The target was an HK97 family phage prohead protease from Rhodanobacteraceae, or possibly one domain of it.

Target sequence: MQNLSLKLAADPSAAGTFTGLASTPDLDRSRDVIPPSAWAATLDAWAARGGRIPLLYLHDQREPVGAITSARATAHGLEVEGAIAVNTPTGAIVYELAKLGSLSLSIGFVVPEGGAVRDPRTGVRTIHVVDLYEISLVPVADNPAAVVQSVKQFRECASIREFEAAAREALGLSARQAKTLAAVGWPALRRDGAEPRREDAPPSAAPTGPSNVEIRRALGLS

Starting minibinder sequence: MRRRGSGFRISESEYEKIRRKFLRKIDELLDRDDREPNDRELRRQLLFLVRLYLIFVRAYKEQQ

Modelled complex:
Amino acid sequence: MQNLSLKLAADPSAAGTFTGLASTPDLDRSRDVIPPSAWAATLDAWAARGGRIPLLYLHDQREPVGAITSARATAHGLEVEGAIAVNTPTGAIVYELAKLGSLSLSIGFVVPEGGAVRDPRTGVRTIHVVDLYEISLVPVADNPAAVVQSVKQFRECASIREFEAAAREALGLSARQAKTLAAVGWPALRRDGAEPRREDAPPSAAPTGPSNVEIRRALGLS
Amino acid sequence: MRRRGSGFRISESEYEKIRRKFLRKIDELLDRDDREPNDRELRRQLLFLVRLYLIFVRAYKEQQ
């Protein structure tokens, strides 16, 4: 996991302000590499525009929770300062989560045509030019073993009630959202032969299914 | 187009919130699977979530 944590100001008069690292030049979880040189053009464009990069929650354009007050590229990546709008309903919730250390920074960006090169053998994409639209607060990843275990429980549930409970745990859904997912997902999984490989049966020598590059492309993940 | 009893329908706002939470978890498992490509249980969990995601997206689009 790349170190993308933020550091909140301790002074109550500066409540909601923070510093942090929004991107590093290391290989990230999306298999992207963004060298420091990739930021200059987009930061110049924001400065010329005169506005501030919005701070969102969960990359949701309809959930602004603050703004970035300073951004600069360094050898460490994209260093930012920002402020959470603590006096708004969503901003207050997000601020409380940030105080618990539950949130990290994540960039929202587009790669212009010709702005990146992907190595087809490794799937690594080196991004030379970024068009930065927003920076978000997102949950810090849970313990890796706990994440895998919660999805395992989700896959193995025996009733729609267990499915709803597992969806809440594995995906972080509300009770209402879990019921919504269960209404369409539970019957479809049972009908489509929710018999993956038997857990005791050894797999064949070659893994089956699509590559992670193919999955990312199919789901629109960058 | 399929109609559900009791008037069930996924709103665009709820769809997008669920979709984003889904993709975040899938992206997280993709990153881990890239790092640990021989972990068969991780791979199984990843593919399960991808399948469920596609079912969810299809159900929403069919309501349109």

All structures and changes in binding described here were computed, and none was measured.

## Candidate 1: Q45D

Q45, in the binder's second helix, lay against target V151 and K152 and hydrogen-bonded to the K152 backbone. The Q45D variant was predicted to bind the target better than the starting design, and it became the reference against which the next candidate was compared. The binder shifted, and D45 kept the V151 contact while forming a salt bridge with target R155. A carboxylate probably suited this basic stretch of helix better than a neutral amide did.

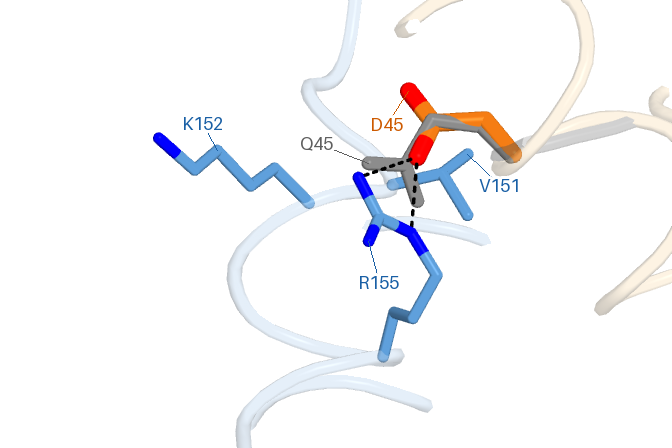
Q45D beside target V151, K152 and R155, with the old side chain in gray, the new one in orange and target residues in blue. Here and below, any dashes link polar atoms that lie close in one sampled model; the text counts only contacts that most of the models share.

## Candidate 2: R32M

Binder R32, in the first helix, had lost its contact with target P144 in that shift and now rested on target S30. The modelled complex with the R32M variant was tighter than the reference, and the mutation was carried forward. M32 settled on target P144 and V147, while binder E28 and L29 gained contacts with target V147 and V151. This nonpolar patch likely favored a flexible, uncharged side chain.

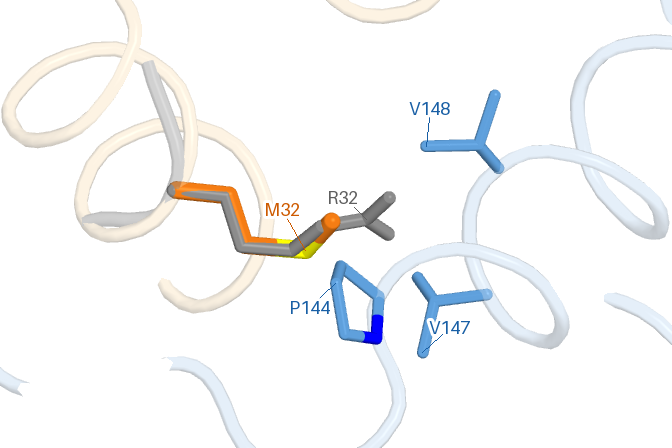
R32M with target P144, V147 and V148.

## Candidate 3: D45W

In the reference, binder D45 touched target V151 and K152 and paired with R155. The calculations suggested that the D45W variant bound less strongly, so aspartate was retained. W45 spread across target V148, V151, K152 and R155, but its predecessor's salt bridge was gone, as was another between binder E41 and target K152. Charge pairing appeared to be worth more here than a larger contact surface.

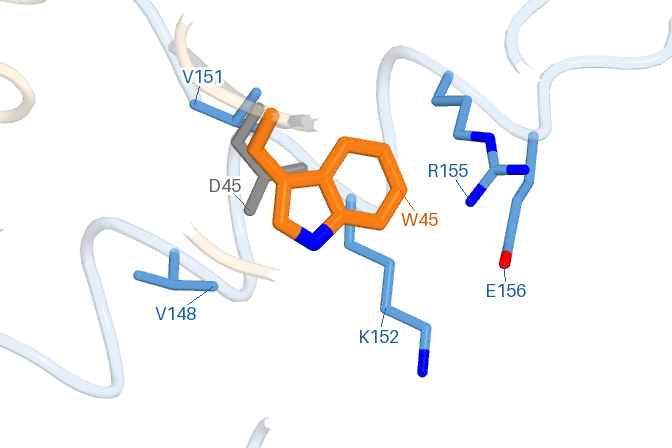
D45W with target V148, V151, K152, R155 and E156.

## Candidate 4: R35I+D39N+R40Y+L49F

Binder R35 lay on target V138 and P139. Binder D39 and the R40 backbone hydrogen-bonded to target S30, with R40 also near the like charges of target R118 and R125. Binder L49 sat against target V151, F154 and L171.

This variant performed far worse than the reference in the prediction and was discarded. I35 and N39 had no stable contacts, Y40 only grazed target P202, and F49 kept the leucine's partners. Binder M32 also left target P144. Lost hydrogen bonds or crowding at position 49 might have been responsible, but the effects could not be separated.

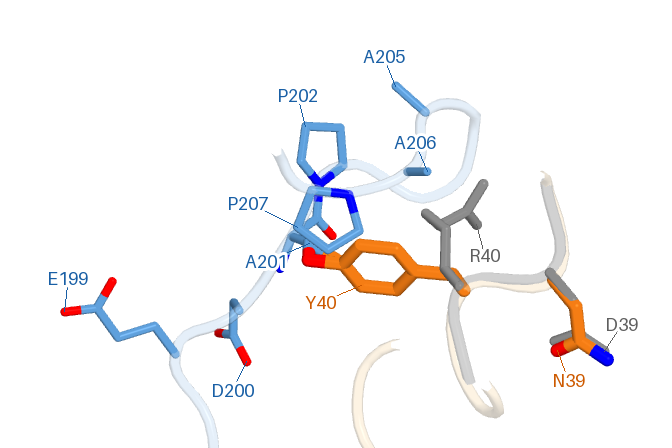
R40Y and D39N with target E199 to P202 and A205 to P207.

## Candidate 5: R4Y

R4, in the binder's N-terminal loop, made no lasting contact with the target. The R4Y variant was predicted to bind about as well as the reference, which was kept. Y4 found no steady partner either, as might be expected of a position outside the interface.

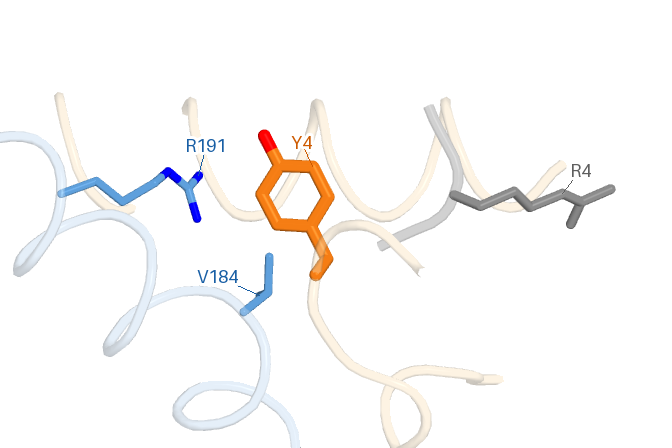
R4Y with target V184 and R191.

## Candidate 6: S6G+L42F+L54E+F56H

Binder S6, L42 and L54 lightly brushed target V184, V148 and L219, respectively, while binder F56 rested on target L181. The computed complex with this variant was less tight than the reference, and the mutations were dropped. F42 engaged target V148 and H56 stayed on L181, but G6 and E54 lacked steady contacts, and the bridge from binder E41 to target R155 disappeared. Placing polar groups beside the target's leucines may have been costly, although no mutation was tested alone.

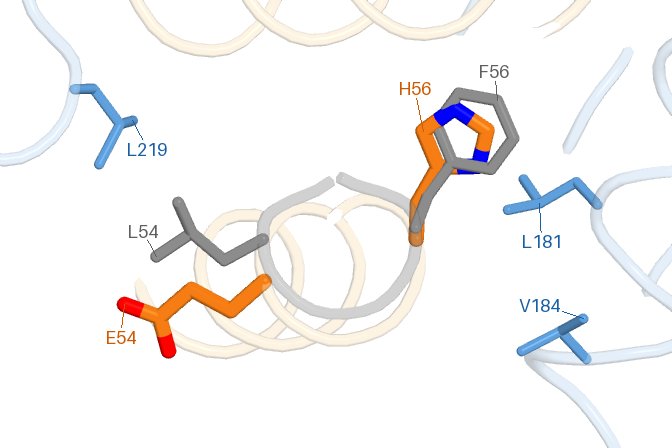
F56H and L54E with target L181, V184 and L219.

## Candidate 7: A59Q

A59, late in the binder's second helix, touched target V184. In the model, the A59Q variant seemed to bind about as strongly as the reference, and it was not adopted. Q59 touched the same valine, suggesting that this edge of the interface had room for a longer side chain but offered it little.

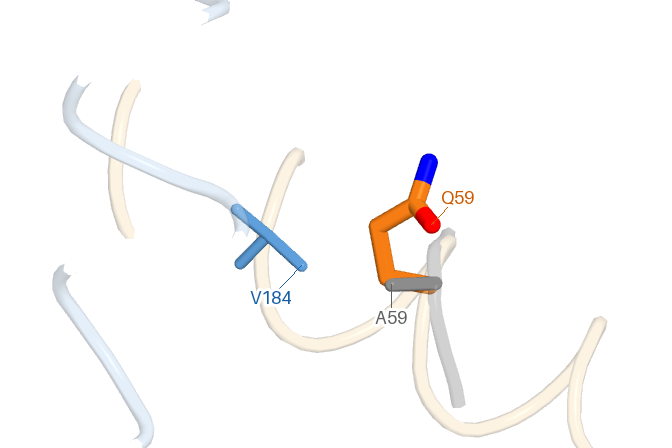
A59Q beside target V184.

## Candidate 8: K21A

K21, in the binder's first helix, lay along target L173 and hydrogen-bonded to Q177 and the G172 backbone. Against the target, the K21A variant was predicted to perform on par with the reference, which remained unchanged. A21 lost the hydrogen bonds and only skimmed target L171 and L173. Those bonds may have added little, since polar groups at a surface can bond to water instead.

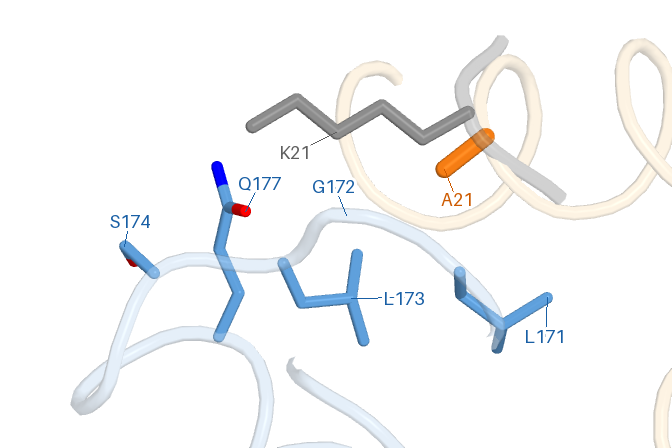
K21A with target L171 to S174 and Q177.

## Candidate 9: I18Q

I18, a turn earlier on the same binder helix, pressed against target Q177 and T180. The I18Q variant was predicted to bind far worse and was rejected. It could not be placed on the target with confidence, so its contacts were uncertain. The branched hydrocarbon side chain may have anchored this end of the helix, or supported the binder's own fold, in a way that an amide could not.

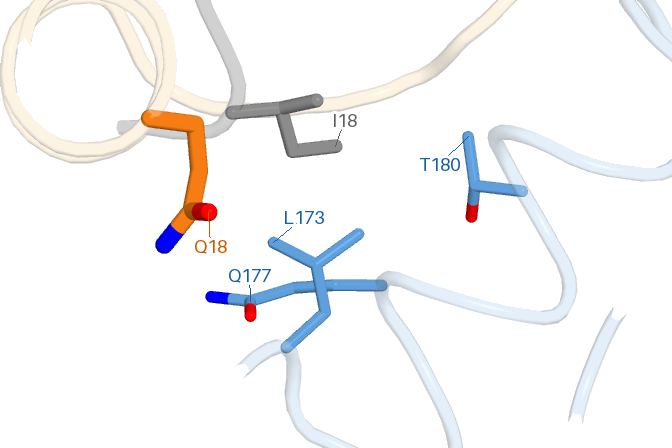
I18Q with target L173, Q177 and T180.

## Candidate 10: E14Q+K21Q+L49R+A59L

Binder E14 had no stable partner, and K21 contacted target G172, L173 and Q177. Binder L49 lay on target V151, F154 and L171, and A59 on V184. The modelled complex was far less tight than the reference, so the variant was set aside.

The binder moved, leaving Q14 just within reach of target Q177 and Q21 without steady contacts. L59 met target L181 and V184, while R49 retained only V151. A charge at the hydrophobic site of position 49 was a plausible cause, since positions 21 and 59 had each tolerated a different substitution, but it was not isolated.

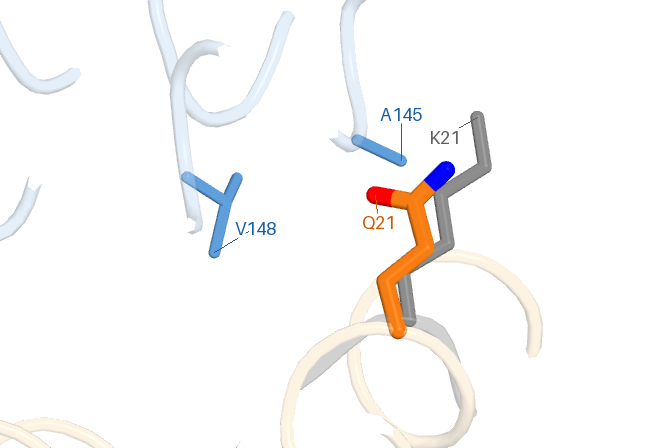
K21Q with target A145 and V148.

## Candidate 11: M32F

Binder M32 covered target P144 and V147. It seemed from the prediction that the M32F variant bound about as strongly as the reference, and methionine was kept. F32 occupied the same patch, which suggested that nonpolar character mattered more there than exact shape.

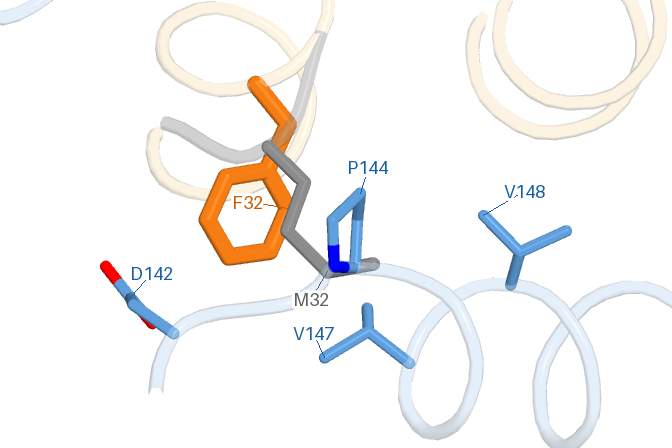
M32F with target D142, P144, V147 and V148.

## Candidate 12: E14Y+D27Y+F48M+L49Y

Binder E14 was unengaged and D27 touched target L221. Binder F48 rested on target F154, R155 and L189, beside L49 on V151, F154 and L171. The variant's predicted performance was far worse than that of the reference, and it was not retained.

In a shifted pose, Y14 hydrogen-bonded to target R176, Q177 and T180, and Y27 reached target L58, H59, V138, P139, R216 and L219. Y49 kept the leucine's neighbors, but M48 lost target F154. The added contacts evidently did not compensate, perhaps because packing around F154 had been disturbed, though no single mutation could be blamed.

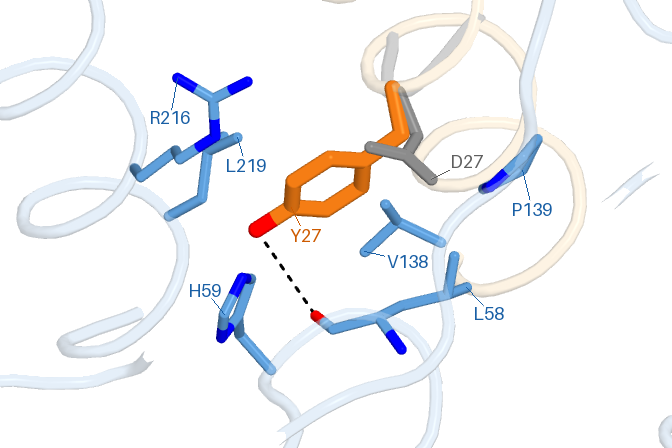
D27Y with target L58, H59, V138, P139, R216 and L219.

## Candidate 13: R35K

R35, at the end of the binder's first helix, leaned on target V138 and P139. The R35K variant was expected to bind about as well as the reference and was not carried forward. K35 made no persistent contact, so the arginine's packing was probably dispensable.

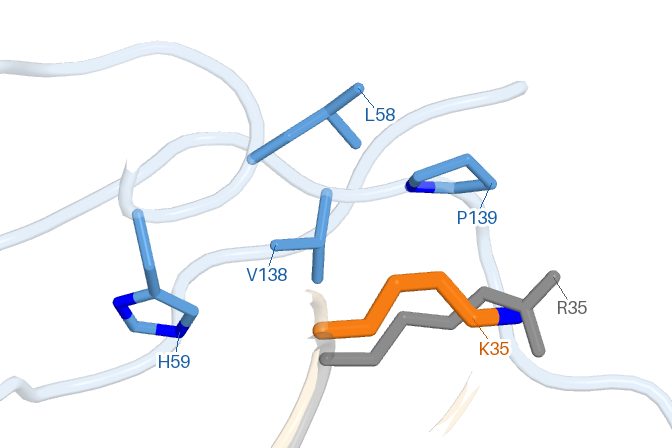
R35K with target L58, H59, V138 and P139.

## Candidate 14: R35K+L49Y+R51H+L54F

Binder R35 touched target V138 and P139, and L49 met V151, F154 and L171. Binder R51 grazed target L189 and D192 to A194, while L54 grazed L219. The computed complex was far less tight than the reference, which again stood.

K35 was unengaged, Y49 kept the same partners, H51 remained marginal and F54 packed against target L219. The binder shifted, however, and its L29 and M32 lost target V151 and P144. Since R35K alone had been neutral, suspicion fell on the other mutations. Every candidate that replaced L49 had fared far worse, possibly because the site suited neither bulk nor charge, but each had carried other changes too.

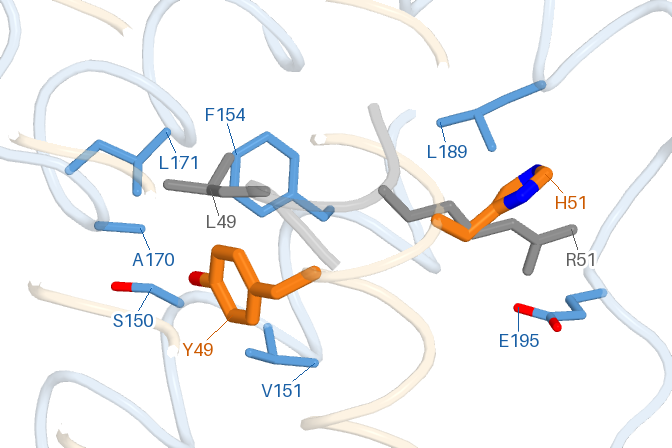
L49Y and R51H with target S150, V151, F154, A170, L171, L189 and E195.

## Candidate 15: I10P+K17Q+K25R+D33S

Binder I10, in the N-terminal loop, lay on target T180. Along the binder's first helix, K17 brushed target Q177, K25 rested on L171 and D33 hydrogen-bonded to N212. The model indicated that this variant bound more strongly, and it became the reference.

P10 and S33 preserved their predecessors' contacts, and Q17 hydrogen-bonded to target Q177. R25 formed a salt bridge with target D142, bonded to the A170 backbone and packed on V147 and L171. Arginine's long chain and broad charged head appeared well suited to this mixed surface, but the gain could be credited only to the mutations together.

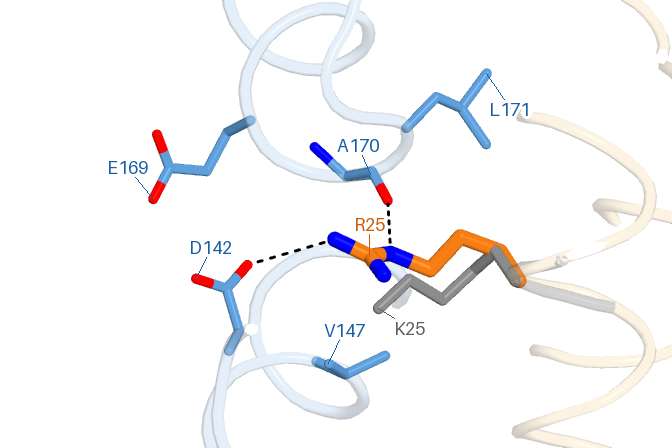
K25R with target D142, V147 and E169 to L171.

## Candidate 16: K21R

Binder K21 still lay along target L173 and bonded to Q177 and the G172 backbone. The K21R variant was predicted to perform on par with the reference, so lysine was kept. R21 maintained the G172 and L173 contacts but lost the bond to Q177. Together with K21A, this suggested a permissive position.

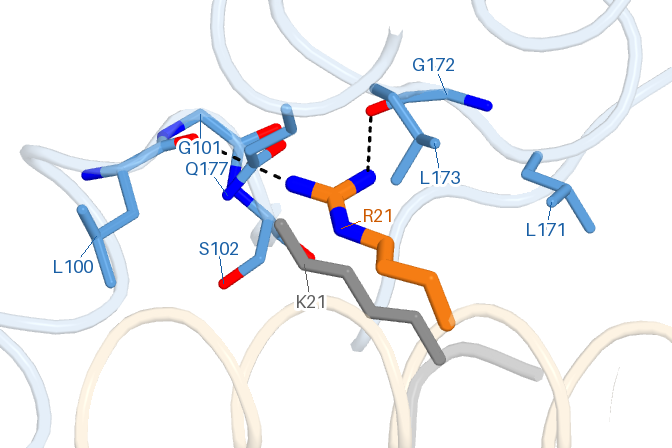
K21R with target L100 to S102, L171 to L173 and Q177.

## The final design and the target's preferences

The best design was candidate 15, which carried I10P+K17Q+K25R+R32M+D33S+Q45D. Its interface was modelled with confidence, and it was predicted to bind far better than the starting design.

Final sequence: MRRRGSGFRPSESEYEQIRRKFLRRIDELLDMSDREPNDRELRRDLLFLVRLYLIFVRAYKEQQ

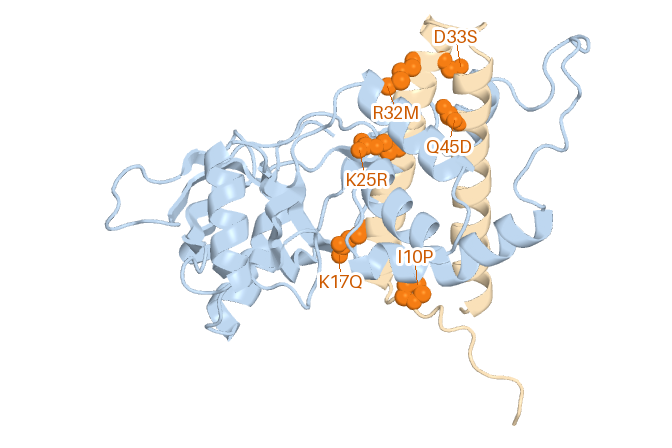
The final complex, with the target in pale blue, the binder in pale orange and side chains that differ from the start as orange spheres.

The predictions favored a hydrophobic core, with binder F22, F48, L49, L52 and F56 covering target F154, L171, L181 and their neighbors. Binder L23, I26, L30 and V50 covered the region of target I215 and L219, although these positions were never varied. Single mutations supported isoleucine at binder position 18 against target Q177 and T180, methionine or phenylalanine at 32 on target P144 and V147, and aspartate at 45 facing target R155. Arginine at 25, near target D142, was favored as part of a group. Binder positions 4, 21, 35 and 59 tolerated the single substitutions tried.

The predictions argued against a polar residue such as glutamine at 18, arginine at 32, and trading the charge at 45 for bulk. Less directly, they discouraged aromatic or charged replacements for L49. Overall, they favored side chains matched to the local chemistry of the target over those that simply touched more of it.